Mutating a minibinder against a bacterial nucleotide hydrolase

The starting design is a helical minibinder of 70 residues, modelled with its first and third helices resting against a bacterial oxidized purine nucleoside triphosphate hydrolase. Nothing here is measured: structures and outcomes alike are computed predictions.

Target: MDDAIRNRNVDYRGCPDKIDWSTWDPNMHATLLFILRGKKVLLIHKKTGLGAGKVNAPGGKIEEGETAEQAAIREVREEVKIEVDSPTEMGILRFQFVDDECLALHCTVFCASKFQGNPSKTTEAEPFWCSFDEIPYDQMWADDAFWIPGMLSGKKFDGEFVFDGELMLWSNLRWR

Starting design: MSLNKIYQMFIQFVQQEMEKNGGKIPKDDPEMFKEFLKELKKKGLDLDPKDLKKVEQFFKQYIENVLRNQ

Predicted starting complex, target first:
């Protein structure tokens, strides 16, 4: 039985706080990689995939045979043409979507300040440098404002979030 | 004024309240949001009425997260 089908048999939409995260089993693994230059961060206008039309960091699915770090570096190369060196893992986010697909997403979040190249637009993403004070949270997933400010100050984190489409139903963000 | 600036000011406001009380929010009541709105006006910042519900919803969700983990 598909894990998404099993999760769909529990109506988390009415009781988002009832997920037992200790037995939660993701059906997708992805990464985000925040590239820093001084007091600016590289973000993208996402063109395709989950969250198309939103602002996010570069990232995507972990492919077979990759570590999370390898995937994060590869996705940045593909989406914005930058070669990142020595990313640091900053946190783990777990997202349970309770709409049609019941996506159960495990996301590893990285930061890096060592990189080569200049960001370039691709069919997948349009990059831009953004001052920390100007991060457009109102164009981003609702959880981002909960953890990005602390992450940019150097804090590591773990979080769980429940979404119905773009509506955040429940959150639990913890600093390490 | 952009929503981004308001959200960042709100997060900073909550952090300042926590620092006053040993890393915890001292009370769970609606007066804290009213105090935040007063701070916005004090700095000459007008919140567009159409954005008030979004800001209040963000405030509530953020506060619930802080309370859950303090």
């Amino acid at each position: 039985m598909d894990d998404a089908i099993r999760n769909r048999n529990v109506d988390y939409r009415g009781c988002p706080d009832k997920i037992d995260w200790s037995t939660w089993d993701p059906n997708m693994h992805a990464t985000l990689l925040f590239i820093l230059r001084g007091k600016k961060v590289l973000l993208i206008h996402k063109k395709t995939g989950l969250g198309a039309g939103k602002v996010n960091a570069p990232g995507g699915k972990i492919e077979e045979g990759e570590t999370a770090e390898q995937a994060a570096i590869r996705e940045v190369r593909e989406e914005v043409k930058i070669e990142v060196d020595s990313p640091t893992e900053m946190g783990i986010l777990r997202f349970q979507f309770v709409d049609d697909e019941c996506l159960a997403l495990h996301c590893t979040v990285f930061c890096a300040s060592k990189f080569q190249g200049n960001p370039s637009k691709t069919t997948e993403a349009e990059p831009f440098w953004c001052s920390f004070d100007e991060i457009p949270y109102d164009q981003m997933w609702a959880d981002d404002a909960f953890w990005i400010p602390g992450m940019l100050s150097g804090k590591k984190f773990d979080g769980e979030f429940v979404f119905d489409g773009e509506l955040m139903l429940w959150s639990n963000l913890r600093w390490r | 004024m952009s929503l981004n600036k308001i959200y960042q000011m709100f997060i900073q406001f909550v952090q300042q309240e926590m620092e006053k009380n040993g890393g915890k929010i001292p009370k769970d009541d609606p007066e804290m949001f009213k105090e935040f709105l007063k701070e916005l006006k004090k700095k000459g910042l007008d919140l567009d009425p159409k954005d008030l519900k979004k800001v209040e919803q963000f405030f509530k969700q953020y506060i619930e997260n802080v309370l859950r983990n303090q």

Binder helix 1 meets the target loop around P136, Y137 and D138. Binder helix 3 lies over the target's helical A145 and F146 and along its strand from M168 to L173. Residues numbered above 100 always belong to the target. Each mutant is made from the current lead, initially the starting design, and compared with it.

1. Problem: Binder Y62 rests against target F146. If I introduce Y to L at position 62, does predicted binding go down? Solution: Yes, it drops, and the lead stays. The mutant has no reliable placement on the target. Leucine keeps a greasy side chain but gives up the broad ring that probably suits F146.

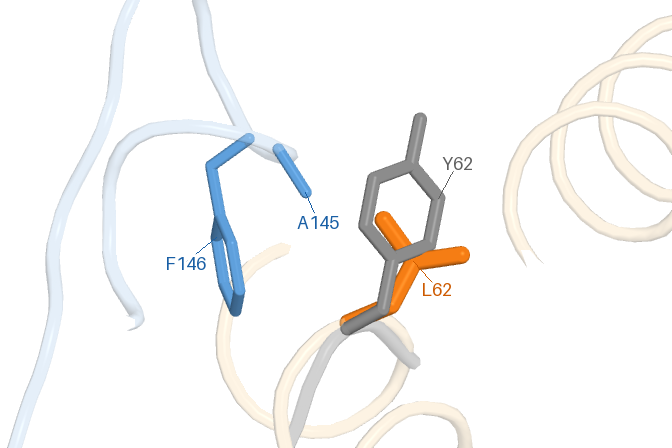
Y to L at position 62, overlaid on the lead's pose near A145 and F146, with the old side chain gray, the new one orange and target residues blue. Here and below, any dashes link polar atoms that lie close in one sampled model; some don't hold up in repeat predictions, and the text doesn't count them.

2. Problem: Binder F58 covers target A145 and F146, R68 touches W170 and N172 and hydrogen-bonds to the S171 backbone, and N69 bonds to N172 and the L173 backbone. Is predicted binding preserved with F to E at position 58, R to F at 68 and N to L at 69? Solution: No, it is reduced, and the pose is uncertain. Placing a charge on a hydrophobic patch and removing polar side chains from the strand could both contribute.

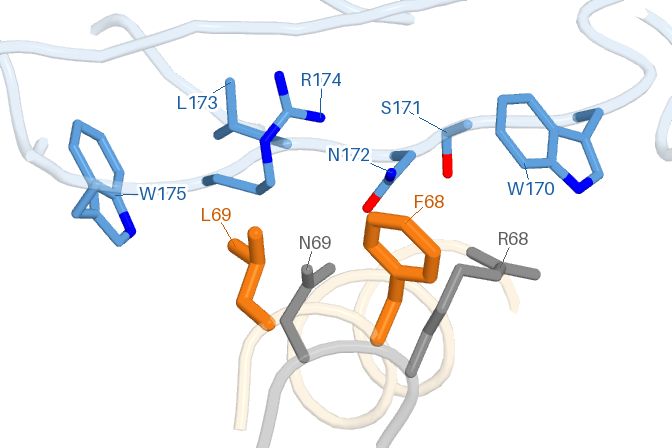
The mutations to F68 and L69, overlaid on the lead's pose beside target W170 through W175.

3. Problem: Binder Y7 grazes target Y137 and D138, N65 touches F146 and bonds to the L173 backbone, and R68 bonds to the S171 backbone. With Y to N at position 7, N to V at 65 and R to V at 68, would you expect a stronger or weaker binder? Solution: Weaker, with no dependable pose. Valine side chains cannot hydrogen-bond and favor helices poorly, though no single mutation can be blamed.

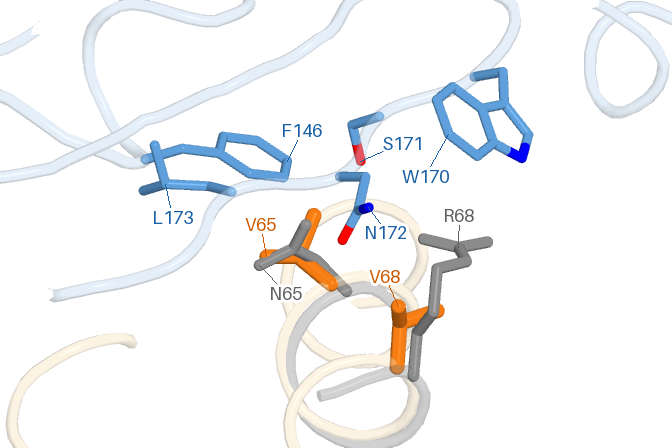
The mutations to V65 and V68, overlaid on the lead's pose near target F146 and W170 through L173.

4. Problem: Binder N4 touches target P136 and bonds to the Y137 backbone, Q8 touches Y137 and bonds to the D133 backbone, and R68 lies against W170. Could you tell me whether N to Y at position 4, Q to K at 8 and R to W at 68 give tighter or looser predicted binding? Solution: Looser, so the starting design remains the lead. The mutant's position is unresolved, but the large new rings may crowd sites where polar side chains reached the target backbone.

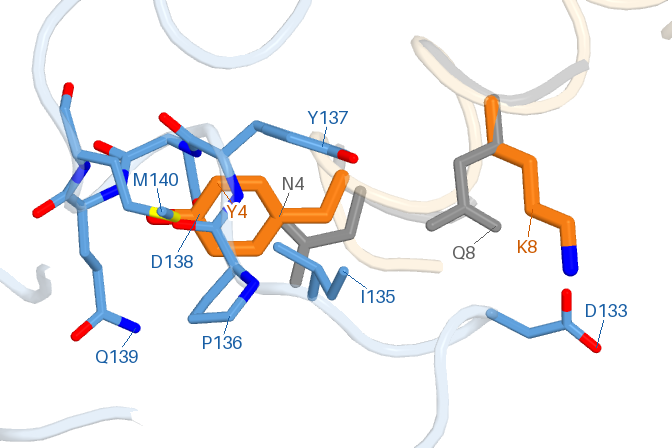
The mutations to Y4 and K8, overlaid on the lead's pose near target D133 and I135 through M140.

5. Problem: Binder N4 sits against target P136 and bonds to the Y137 backbone. Is the target predicted to be bound less tightly after N to S at position 4? Solution: No, far more tightly, and this mutant becomes the current lead. S4 touches P136 and Y137, and hydrogen-bonds to the backbones of Y137 and D138 and to the D138 side chain. Binder N65 gains a bond to the N172 backbone, while Q8 loses its bond to D133. Serine's short reach probably lets the helix nestle into the loop with its hydroxyl well placed.

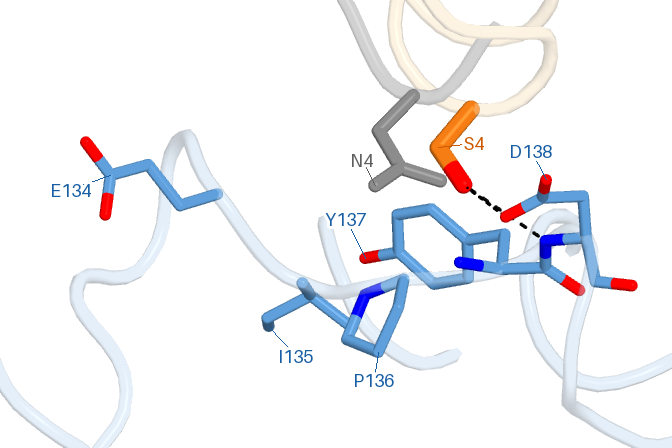
N to S at position 4, beside target E134 through D138.

6. Problem: Binder Q8 touches target Y137, N65 bonds to the N172 and L173 backbones, and R68 to that of S171. Does Q to A at position 8, with N to D at 65 and R to K at 68, tighten predicted binding? Solution: No, it is far looser, and the pose is unreliable. Aspartate lacks asparagine's hydrogen-bond donor and lysine lacks arginine's flat, branched tip, so these similar-looking residues may fit the strand poorly. The effect of A8 cannot be separated out.

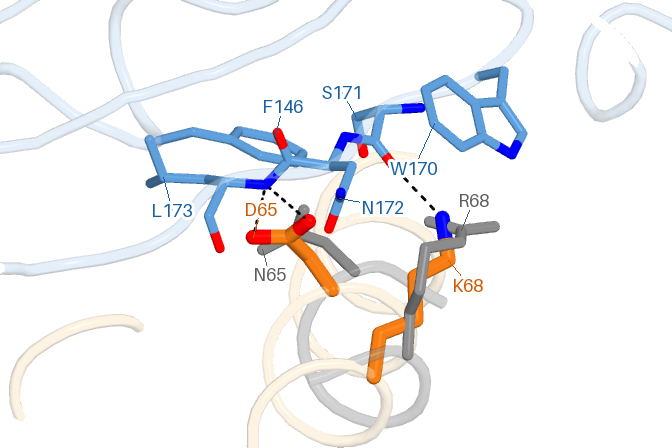
The mutations to D65 and K68, near target F146 and W170 through L173.

7. Problem: Binder Q8 touches target Y137, Q57 touches L167, and N69 bonds to N172 and the L173 backbone. If I introduce Q to L at position 8, Q to V at 57 and N to W at 69, does predicted binding fall? Solution: Yes, and the lead is unchanged. L8 reaches D133, Y137 and P149, and W69 lies against N172 and R174, still bonding to N172. However, V57 has no lasting contact, and the bonds from position 69 to L173 and from Q61 to L169 disappear. The added hydrophobic contact apparently fails to repay those losses.

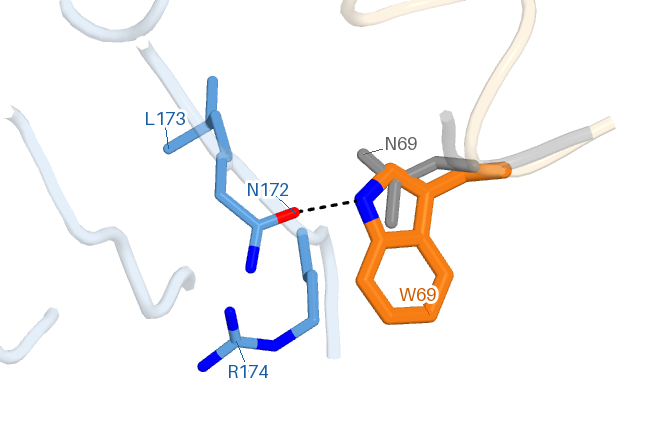
N to W at position 69, beside target N172, L173 and R174.

8. Problem: Binder Y7 leans on target D138. Is predicted binding preserved with Y to R at position 7? Solution: No, it is reduced. R7 only brushes Y137 and D138, forming no salt bridge. Binder N65 gains a bond to S171 and N69 reaches R174, but Q61 loses its bond to L169. A flexible charged chain seems a poor substitute for the tyrosine ring, even beside an acidic residue.

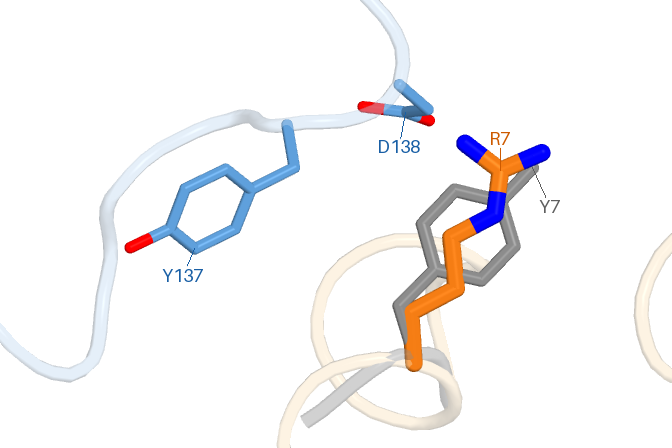
Y to R at position 7, beside target Y137 and D138.

9. Problem: Binder L3 and Y7 touch target D138, and S4 bonds to Y137 and D138. With L to F at position 3, S to T at 4 and Y to R at 7, would you expect a stronger or weaker binder? Solution: Much weaker, with no trustworthy pose. R7 alone costs less, suggesting that the bulkier F3, threonine's extra methyl group, or both add to the harm.

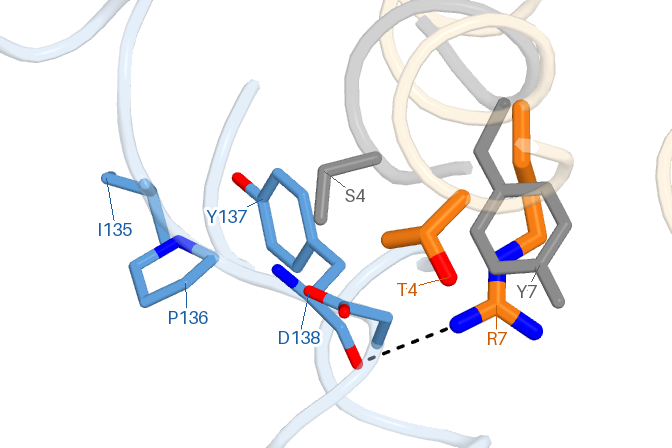
The mutations to T4 and R7, beside target I135 through D138.

10. Problem: Binder Q8 touches target Y137, Q61 touches M168 and bonds to the L169 backbone, and Y62 meets F146. Could you tell me whether Q to N at position 8, Q to K at 61 and Y to E at 62 give tighter or looser predicted binding? Solution: Far looser, and the placement is uncertain. Charges at 61 and 62 would face a largely hydrophobic surface, a plausible cause that this combination cannot prove.

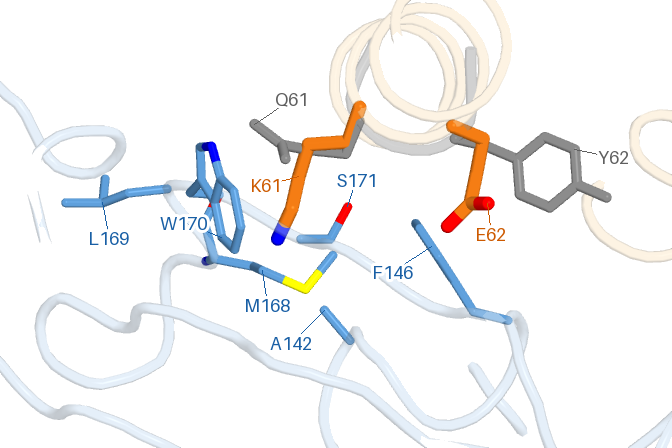
The mutations to K61 and E62, overlaid on the lead's pose near target A142, F146 and M168 through S171.

11. Problem: Binder Y7 rests on target D138. Is the target predicted to be bound less tightly after Y to H at position 7? Solution: Yes, much less tightly. H7 keeps no consistent contact with the target. Its smaller, more polar ring probably falls short of the loop, so aromatic character alone seems insufficient.

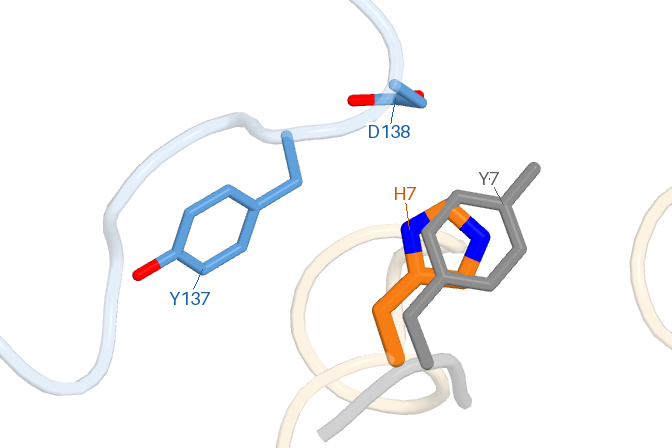
Y to H at position 7, beside target Y137 and D138.

12. Problem: Binder F58 covers target A145 and F146, while N65 and R68 bond to the strand backbone from S171 to L173. Does F to L at position 58, with N to Y at 65 and R to I at 68, tighten predicted binding? Solution: No, it loosens greatly, leaving no credible pose. Tyrosine may be too long for asparagine's place, isoleucine's side chain cannot hydrogen-bond, and leucine offers F146 less surface. Any of these could matter.

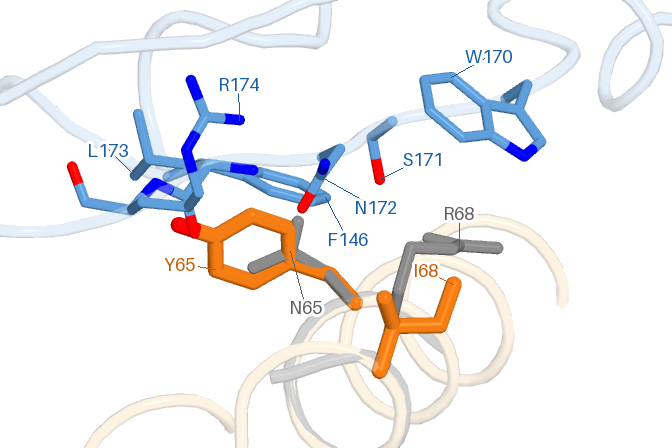
The mutations to Y65 and I68, overlaid on the lead's pose near target F146 and W170 through R174.

13. Problem: Binder L3 touches target D138, Y62 touches F146, and R68 lies against W170 and N172. If I introduce L to I at position 3, Y to L at 62 and R to K at 68, does predicted binding go down? Solution: Yes, sharply, and the pose is in doubt. L62 is already unfavorable by itself in the starting design, so the loss cannot be pinned on I3 or K68.

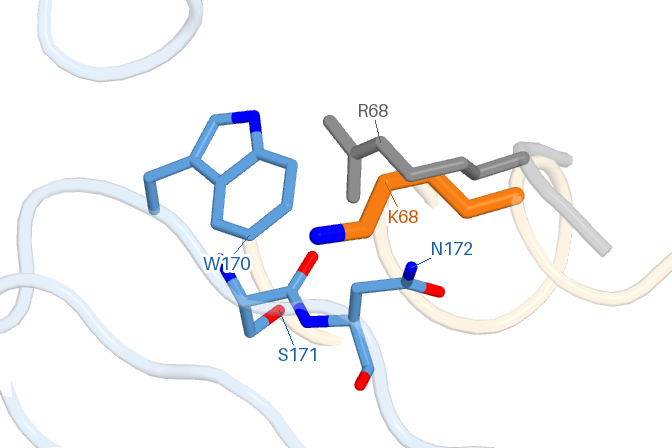
R to K at position 68, overlaid on the lead's pose beside target W170, S171 and N172.

14. Problem: Binder Y7 touches target D138, K34 in helix 2 has no regular target contact, and Q61 touches M168 and bonds to the L169 backbone. Is predicted binding preserved with Y to W at position 7, K to E at 34 and Q to M at 61? Solution: Preserved and improved, so all three mutations enter the current lead. W7 reaches A145 and F146 and bonds to the A145 backbone, M61 nestles among F146, M168, L169 and W170, and E34 remains out of contact. Binder N65 gains a bond to S171 but leaves F146, and L3 leaves D138. Better hydrophobic burial is a likely explanation, though no mutation earns the credit alone.

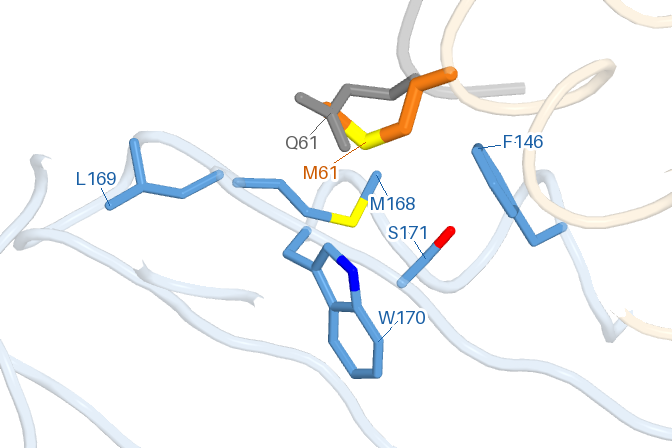
Q to M at position 61, near target F146 and M168 through S171.

15. Problem: Binder Q8 touches target D133 and Y137, F59 has no persistent target contact, and M61 sits among F146, M168, L169 and W170. With Q to T at position 8, F to A at 59 and M to I at 61, would you expect a stronger or weaker binder? Solution: Stronger, and this mutant becomes the current lead. T8 touches only Y137, A59 stays clear of the target, and I61 keeps methionine's partners. Binder W7 leaves A145 and F146 for the loop, and L3 regains D138. The stiffer isoleucine may help, but the contacts do not clearly explain the gain.

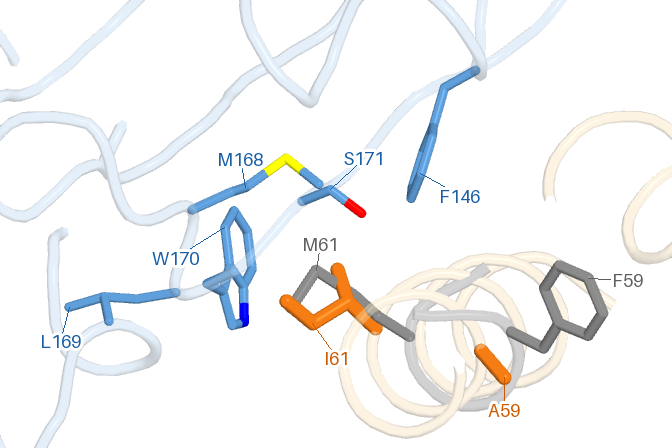
The mutations to I61 and A59, with target F146 and M168 through S171.

This last lead is the best design overall, with a confidently modelled interface and far better predicted binding than the start. It carries the new residues S4, W7, T8, E34, A59 and I61.

Final design: MSLSKIWTMFIQFVQQEMEKNGGKIPKDDPEMFEEFLKELKKKGLDLDPKDLKKVEQFAKIYIENVLRNQ

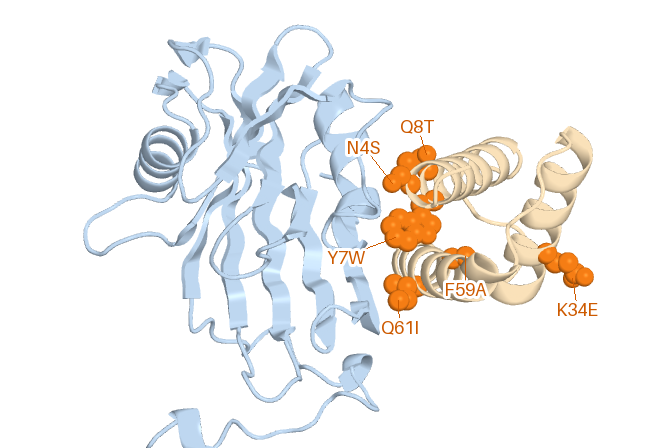
The final complex, with the target pale blue, the binder pale orange and side chains that differ from the start as orange spheres.

What does this target want? At its P136 to D138 loop, the predictions favor a small hydrogen-bonding serine at binder position 4, the only improvement traced to one mutation. Beside it they favor a large aromatic residue at 7, tyrosine or tryptophan, with L3 and T8 completing the contact. Around target F146, they favor aromatic residues at 58 and 62 and a hydrophobic one, methionine or isoleucine, at 61. Along the S171 to L173 strand, they favor keeping the hydrogen-bonding N65, R68 and N69.

The predictions most directly disfavor arginine or histidine at 7 and leucine at 62. With less certainty, because these appear only in combinations, they argue against extra bulk at 4, charges facing the F146 patch, and replacing the polar residues along the strand, even with close chemical relatives.